# Mutations in a nanobody designed against a YlbF family regulator

Target, a YlbF family regulator: MSVEQASPDEQAAIEDLGRELGERIAQTQEYERFETAREAVQRDEEVQAKIDEFEQLRAEFMQARETGQATNSGLQKVQEAQDELHSMPVMSEFLDAQDDLTDTLEAVNEAISEPLAVDFGGEAGGCCQD

Starting nanobody: QVQLVESGGGVVQAGGSLRLSCAASGSIFDIDVMAWYRQAPGNVRRLVAAIMNDPSDTNYEDSVRGRFTISRDNAENTVSLQMNSLKPEDTAIYYCNVIQLGPRGRYKRNSWGQGTQVTVSS

Predicted structure:
Amino acid sequence: MSVEQASPDEQAAIEDLGRELGERIAQTQEYERFETAREAVQRDEEVQAKIDEFEQLRAEFMQARETGQATNSGLQKVQEAQDELHSMPVMSEFLDAQDDLTDTLEAVNEAISEPLAVDFGGEAGGCCQD
Amino acid sequence: QVQLVESGGGVVQAGGSLRLSCAASGSIFDIDVMAWYRQAPGNVRRLVAAIMNDPSDTNYEDSVRGRFTISRDNAENTVSLQMNSLKPEDTAIYYCNVIQLGPRGRYKRNSWGQGTQVTVSS
């Protein structure tokens, strides 16, 4: 059984369905909750200060590793700052909303992937594989 | 989200050995550090050993150096802690933890497993 290439009109129709899917995802309660939580993180000065603290400790630890000076104390400080950040209510709500949205996106990806021989989606927010 | 499942704890006599294992699953892309922590009753949770993406890049608490060996199997996404010459003061709940040190702006929930009890009797 041969596989036929999609015509330009079929490709455009597929792209339109993809756009419609994205618009519908953007209308879900999960997406709206996520956007609201993301904005709350961005405008919360205490959370932003804690993020800066975590990022500074992370950068210091990574630099210490590069120079062979990394310590257990440095790593533990990074881990503790991460836990403190994630326990703040605004940040915890963002992480919960992110988890719920991720579950929805994974279900959509599974539905798209089922008729395909490949996994359609990658990780949301895509980072390079190293 | 990364899920962590610890195993291998138990009761052992002083001088004995145990091997702890921790399997990571879920969104395991971007795990930079895998670590073992322990918490004895009435004490804070403290780092025991850590291993980076490069399996030769390890750190140990002074009290376990030479007795404990941390190792990482990137193909199975597991981290193990071989504990030799165990002492009563090693008694604690041992927790696996991961740290994702990715670029600024990446915030992924970091979770702890339920922990595995290690009890060293004299």

The site is a largely helical surface running from target Ile51 to Asp99. It mixes hydrophobic residues (Phe61, Met62, Leu75, Met91, Leu95) with glutamines (Gln76, Gln79, Gln82), arginines (Arg58, Arg65) and several aspartates. The starting binder meets it with all three complementarity-determining loops (CDRs) and part of its framework. Residues are numbered sequentially along each chain, not by an antibody scheme.

Every structure here is modeled, and every binding outcome is a prediction from those models rather than a measurement. Each mutant is made from, and compared with, the running best.

## Mutant 1: Y107S

Y107S, in CDR3, is predicted to bind more weakly than the starting design. Binder Tyr107 rests against target Ile51 and Met91, with a backbone hydrogen bond to Gln98. The mutant cannot be placed reliably, so its contacts are unknown, but serine is probably too small and polar to cover this hydrophobic patch.

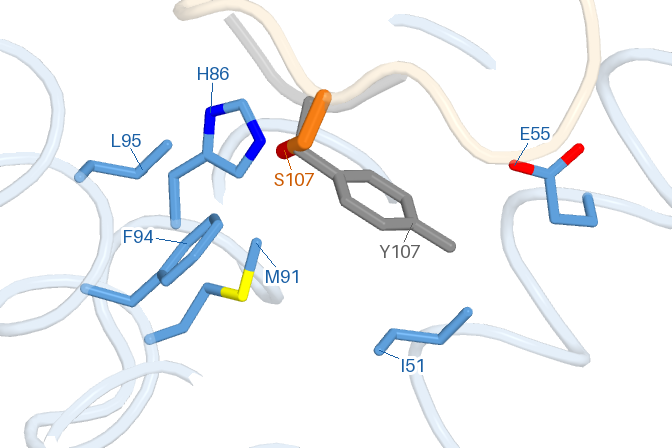
Y107S near target Ile51, Met91, Phe94 and Leu95, with the old side chain gray, the new one orange and target residues blue. Dashes in these pictures mark polar contacts in a single prediction; the text follows the consensus of the predictions, so the two can differ.

## Mutant 2: L101E/R109H

Predicted affinity falls sharply with the CDR3 pair L101E/R109H. Binder Leu101 lies against target Phe61 and Met62, while binder Arg109 contacts target Ser92 and Leu95 and forms salt bridges with Asp96 and Asp99. No dependable pose emerges for the mutant. Glutamate brings charge to a nonpolar contact and histidine lacks arginine's reach and steady charge, so either could be responsible.

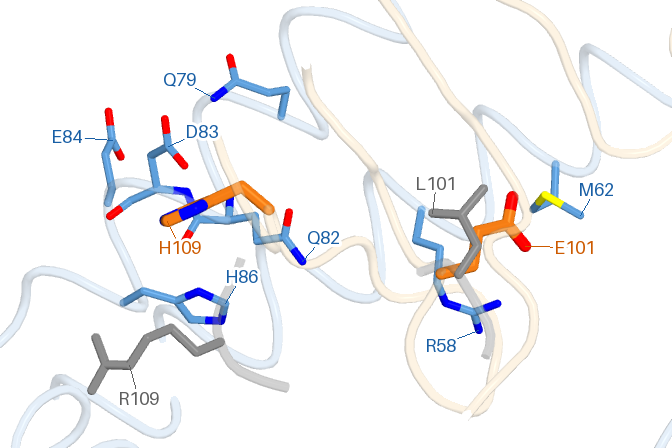
L101E/R109H overlaid on the earlier pose, with target Arg58, Met62, Gln82 and His86.

## Mutant 3: N59K/I99T

N59K/I99T is computed to be strongly unfavorable. In the running best, CDR2 Asn59 hydrogen-bonds to the backbone of target Ala70, and CDR3 Ile99 sits against target Gln79. Lysine may be too long to keep that bond, and threonine offers less nonpolar surface. The mutant's placement is uncertain, and the two effects cannot be separated.

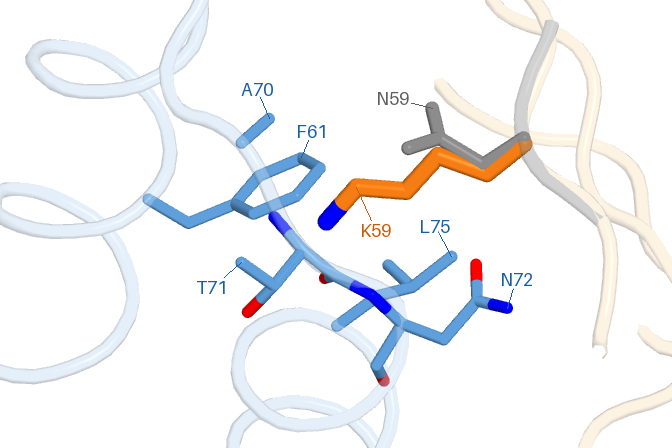
N59K overlaid on the earlier pose, with target Ala70, Thr71 and Asn72.

## Mutant 4: F29W

F29W, in CDR1, leaves predicted affinity about the same and is not kept. Binder Phe29 leans on target Glu123, whereas the larger tryptophan finds no lasting partner. This contact, outside the main site, appears to contribute little.

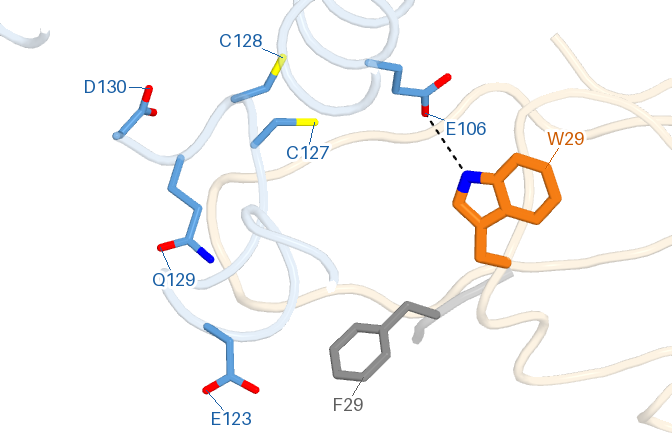
F29W with target Glu106, Glu123 and Cys127 through Asp130.

## Mutant 5: V33S/R109N

V33S/R109N is predicted to weaken binding greatly. CDR1 Val33 makes a hydrophobic contact with target Leu75, for which serine is poorly suited. At binder position 109, a short, neutral asparagine cannot reproduce the salt bridges to target Asp96 and Asp99. Both losses are plausible causes, but the model gives no trustworthy pose in which to check them.

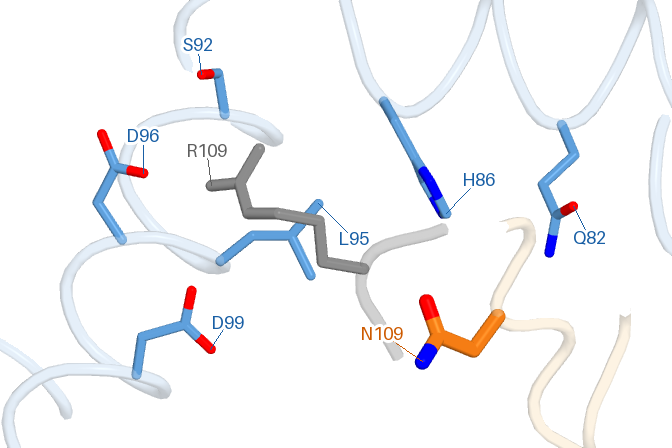
R109N overlaid on the earlier pose, with target Ser92, Leu95, Asp96 and Asp99.

## Mutant 6: L101S

L101S alone is predicted to bind far more weakly. The mutant has no well-defined placement, but serine would give up most of the surface that binder Leu101 presents to target Phe61 and Met62. The backbone hydrogen bond to target Arg58 needs no particular side chain, so lost hydrophobic packing is the likelier cause, consistent with L101E/R109H.

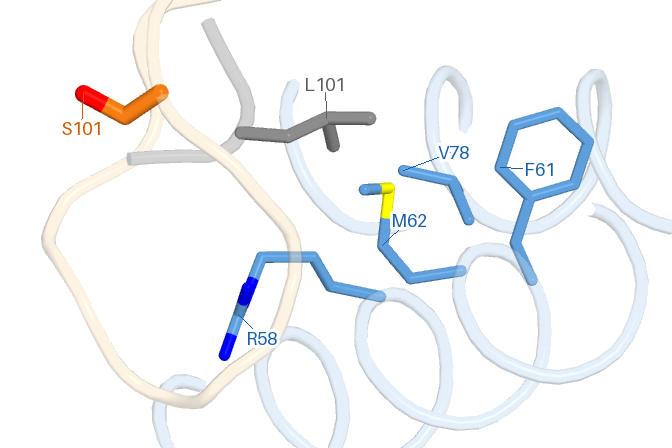
L101S overlaid on the earlier pose, with target Arg58, Phe61, Met62 and Val78.

## Mutant 7: R106S

Predicted affinity rises with R106S, in CDR3, and this mutant replaces the starting design as the running best. Binder Arg106 has no stable partner, and serine only grazes target Gln129. Elsewhere, backbone hydrogen bonds appear from binder Gln1, Asp57 and Val98 to target Asp99, Arg65 and Gln82, respectively, while the bond to target Ala70 and the salt bridge to Asp99 are among the losses. Removing a bulky, unpaired charge may let the loop settle, though the local contacts do not explain the gain.

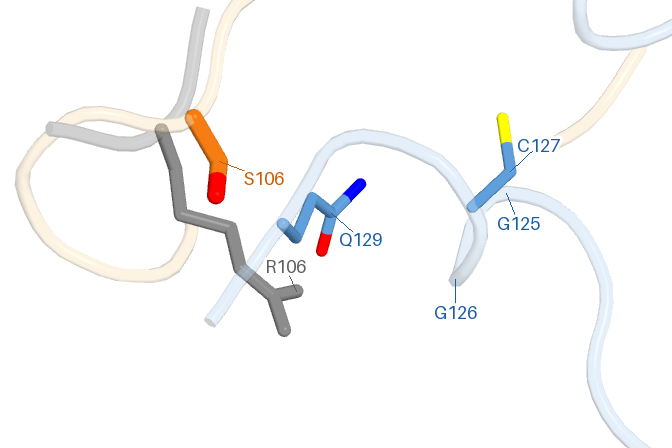
R106S with target Gly125, Gly126, Cys127 and Gln129.

## Mutant 8: N97H/Q100R

The CDR3 pair N97H/Q100R is predicted to bind more tightly, and both mutations are carried forward. Binder His97 brushes target Gln79, where asparagine has no consistent contact. Binder Arg100 keeps glutamine's backbone hydrogen bond to target Gln82, but not its packing there or its bond to Arg58.

Binder Leu47 and Val48 gain backbone bonds to target Asn72, and the bond to target Ala70 returns, although some contacts lapse, including that of binder Val33 with target Leu75. The benefit may lie in how the framework is seated, and this mutant does not show which mutation brings it.

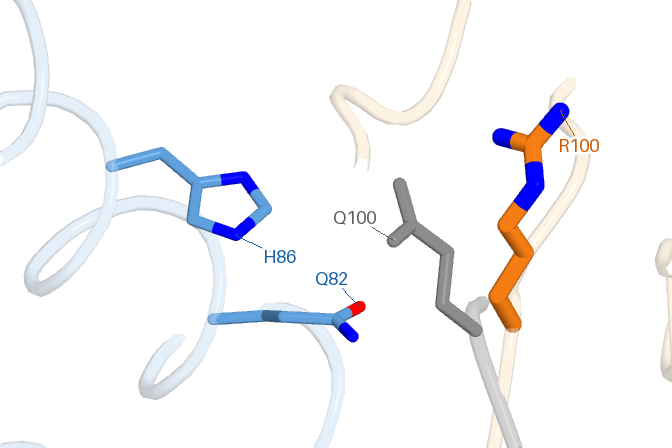
Q100R with target Gln82 and His86.

## Mutant 9: N110S

N110S, in CDR3, is computed to be neutral and is not adopted. Binder Asn110 hydrogen-bonds to target Gln82, whereas the shorter serine only skims Gln82 and His86. Binder Trp112 gains a hydrogen bond to target Asp83 as binder Arg109 loses its bond to the target Ser92 backbone, so the changes may roughly cancel.

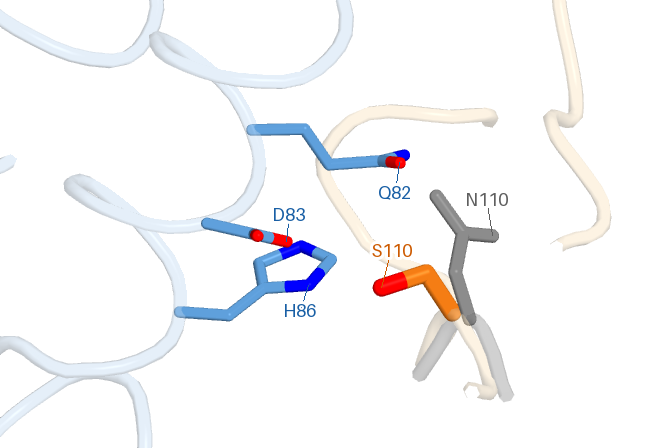
N110S with target Gln82, Asp83 and His86.

## Mutant 10: S106D

S106D is predicted to be harmless but no improvement, so serine stays. Neither residue holds a contact with the target in this background, which probably explains why the added negative charge is tolerated.

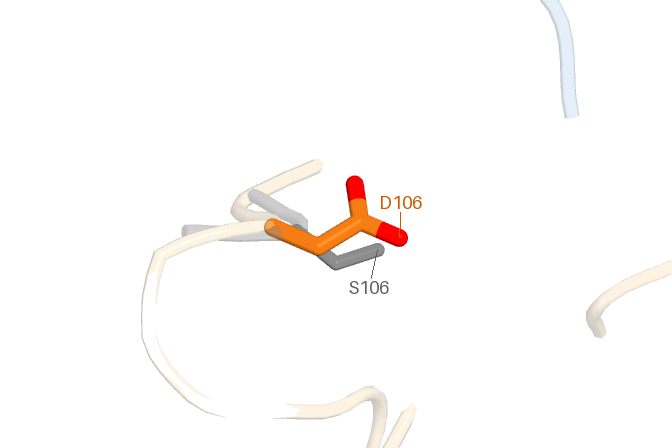
S106D, with no target residue near enough to be drawn.

## Mutant 11: L101D/K108T

L101D/K108T, in CDR3, is predicted to be very harmful. Binder Asp101 trades leucine's packing against target Arg58, Phe61 and Met62 for a salt bridge with Arg58. Binder Thr108 makes a backbone hydrogen bond to target His86, which lysine only brushes. The pose shifts, adding a salt bridge from binder Asp32 to target Arg58 but breaking framework hydrogen bonds to target Asn72, Gln76 and Gln79. New charge pairs apparently do not make up for these losses. L101S points to the missing leucine as a sufficient cause, although K108T may contribute.

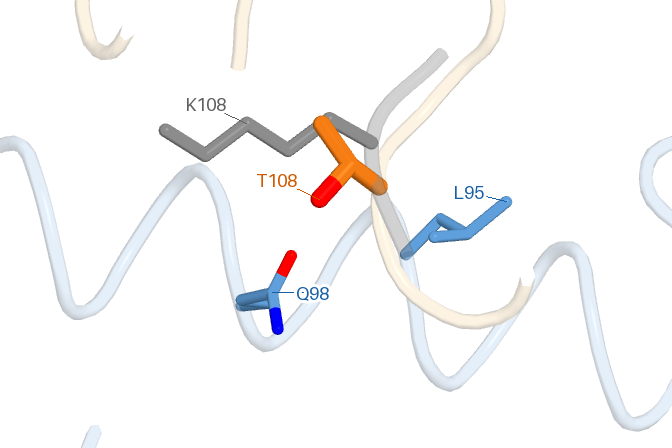
K108T with target Leu95 and Gln98.

## Mutant 12: I31L/N110S

I31L/N110S is predicted to strengthen binding and becomes the running best. In CDR1, Leu31 just reaches target Met62, whereas isoleucine has no steady partner. Binder Ser110 again gives up the hydrogen bond to target Gln82. Binder Arg100 now packs against that glutamine, binder Phe29 and Ser106 engage target Asp130, and binder Leu101 loses its packing with target Arg58. Since N110S alone is computed to be neutral in the same background, the gain probably comes from I31L or from the combination.

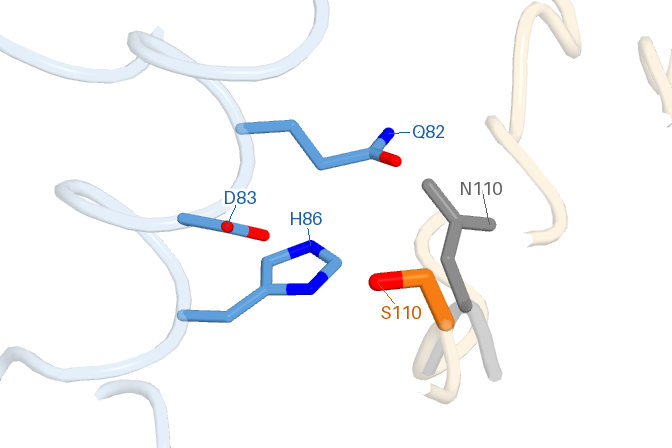
N110S in the double mutant, with target Gln82, Asp83 and His86.

## Mutant 13: R100Q/G102P

With R100Q/G102P, in CDR3, predicted affinity falls. Binder Gln100 contacts target Gln82 just as arginine does, and binder Pro102 turns glycine's faint contact with target Arg58 into a backbone hydrogen bond. Other contacts form, while binder Ser106 loses its bond to target Asp130. These changes do not readily explain the result; the lost positive charge or a loop stiffened by proline could be at fault.

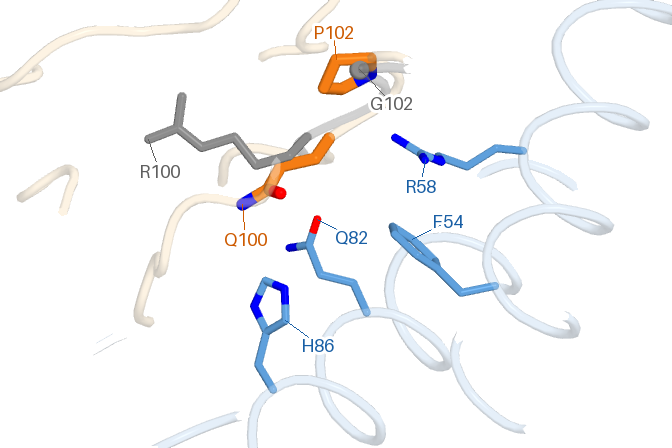
R100Q/G102P with target Phe54, Arg58, Gln82 and His86.

## Mutant 14: R104E/G105D

R104E/G105D, also in CDR3, is computed to be unfavorable. Binder Arg104 forms a salt bridge with target Asp52 and lies along Glu55, and glutamate keeps neither contact. Binder Asp105, unlike glycine, makes a backbone hydrogen bond to target Gln82, while binder Arg100 loses its own, suggesting a rearranged loop. Repulsion from the acidic patch is a reasonable inference, though losing glycine's flexibility may also matter.

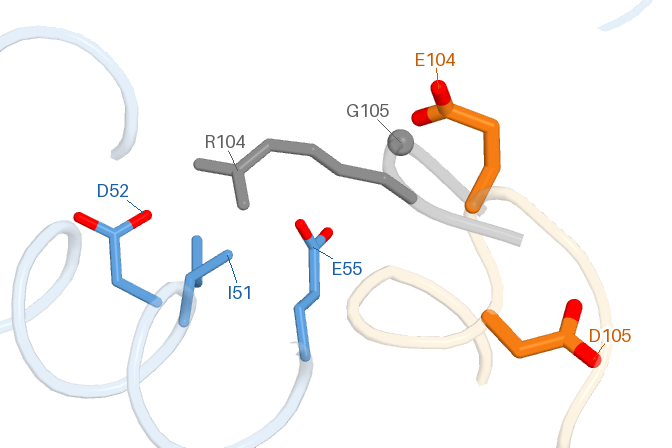
R104E/G105D with target Ile51, Asp52 and Glu55.

## Mutant 15: S106D

Made in the current running best, S106D again leaves predicted binding essentially unchanged and is not kept. This time serine has a hydrogen bond to lose, with target Asp130. Binder Phe29 also parts from that residue, while binder Leu101 regains packing with target Arg58. Contacts with the target's C-terminus therefore look dispensable.

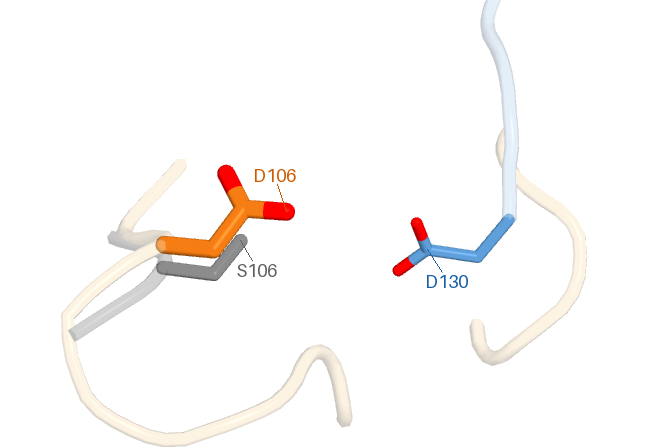
S106D with target Asp130.

## Mutant 16: N53S

N53S, in CDR2, has no appreciable effect on predicted affinity, and the running best stands. Neither asparagine nor serine engages the target persistently, so exchanging these small polar side chains probably leaves the interface undisturbed.

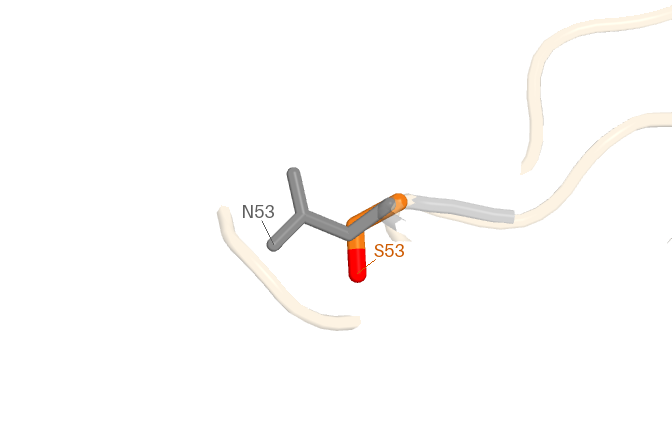
N53S, with no target residue within drawing range.

## Mutant 17: R100H/R109S

R100H/R109S is predicted to bind more weakly. Binder His100 makes backbone hydrogen bonds to target Arg58 and Gln82 but lacks arginine's packing against Gln82. Binder Ser109 hydrogen-bonds to target Asp99, replacing arginine's bonds to Ser92, packing against Leu95 and salt bridge with Asp96. Framework bonds to target Asn72 and Gln79 are also lost. Every mutant lacking Arg109 has lower predicted affinity, which suggests that a long cation suits this acidic stretch, but each also carries a second mutation.

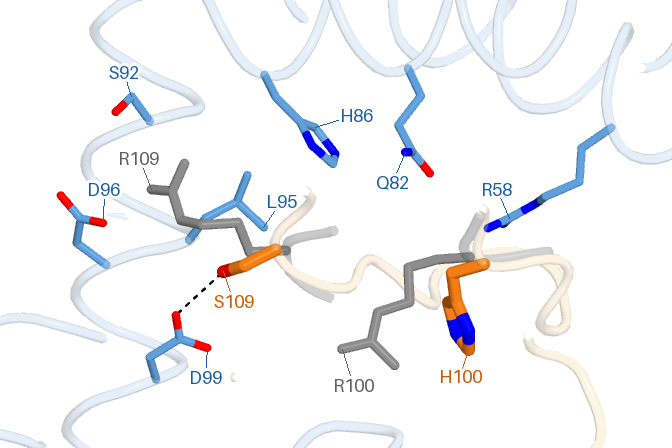
R100H/R109S with target Arg58, Gln82, Ser92, Leu95, Asp96 and Asp99.

## Mutant 18: H97N/S106D

H97N/S106D is predicted to weaken binding. Binder His97 lightly touches target Gln79 and Asp83, and asparagine does the same with Gln79 and Gln82. Contacts with target Asp130 disappear again, and binder Tyr37 and Leu47 lose hydrogen bonds to target Gln79 and Asn72, respectively. Because S106D alone is predicted to be harmless here, H97N is the likely cause. The histidine ring may help position the framework despite its slight direct contact.

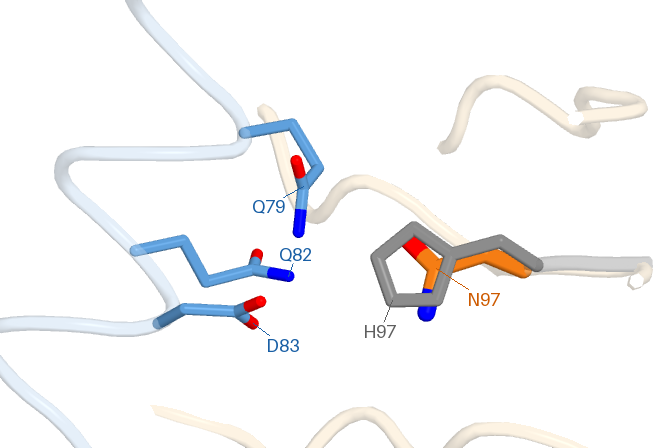
H97N with target Gln79, Gln82 and Asp83.

## The final design

The best design overall is mutant 12, which carries I31L/N97H/Q100R/R106S/N110S. It is predicted to bind far more tightly than the starting nanobody, and its interface is modeled with moderate confidence.

Final sequence: QVQLVESGGGVVQAGGSLRLSCAASGSIFDLDVMAWYRQAPGNVRRLVAAIMNDPSDTNYEDSVRGRFTISRDNAENTVSLQMNSLKPEDTAIYYCHVIRLGPRGSYKRSSWGQGTQVTVSS

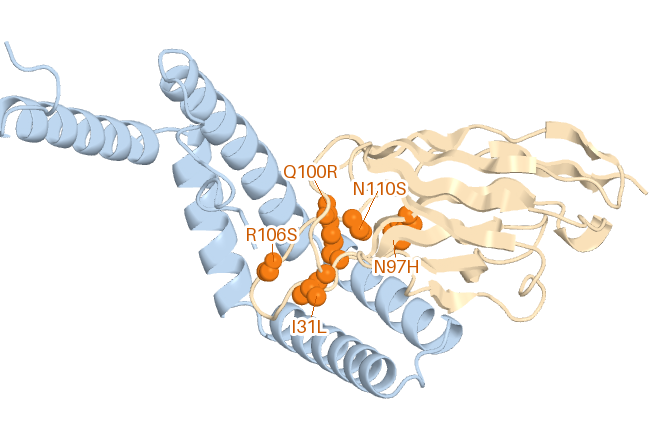
The final complex, with the target pale blue, the binder pale orange and side chains that differ from the start as orange spheres.

## What this target wants from a binder

The predictions favor a CDR3 with large hydrophobic side chains at two positions: Leu101 against target Phe61, and Tyr107 against target Ile51, Met91 and Phe94. Single mutations support both. They also favor long, positive side chains at binder positions 104 and 109, facing target Asp52 and Asp96, although that evidence comes only from double mutants.

Binder framework residues Tyr37, Arg45, Leu47, Val48 and Trp112 hold the target helix from Asn72 to Asp83, and CDR2 meets target Arg65 and Ala70. The framework is never mutated, but its bond to Asn72 is lost in several mutants with lower predicted affinity. Histidine at binder position 97 appears to support this arrangement. Ile99, Arg100 and Leu31 belong to the favored binder, though none is tested alone, and at position 106 a short side chain appears preferable to arginine.

The predictions argue against small polar or acidic residues at binder position 101, serine at 107, acidic residues at 104 and 105 together, and shorter replacements for Arg109. They offer little reward for contacts with the target's C-terminal end, and none for a new salt bridge gained at the expense of hydrophobic packing.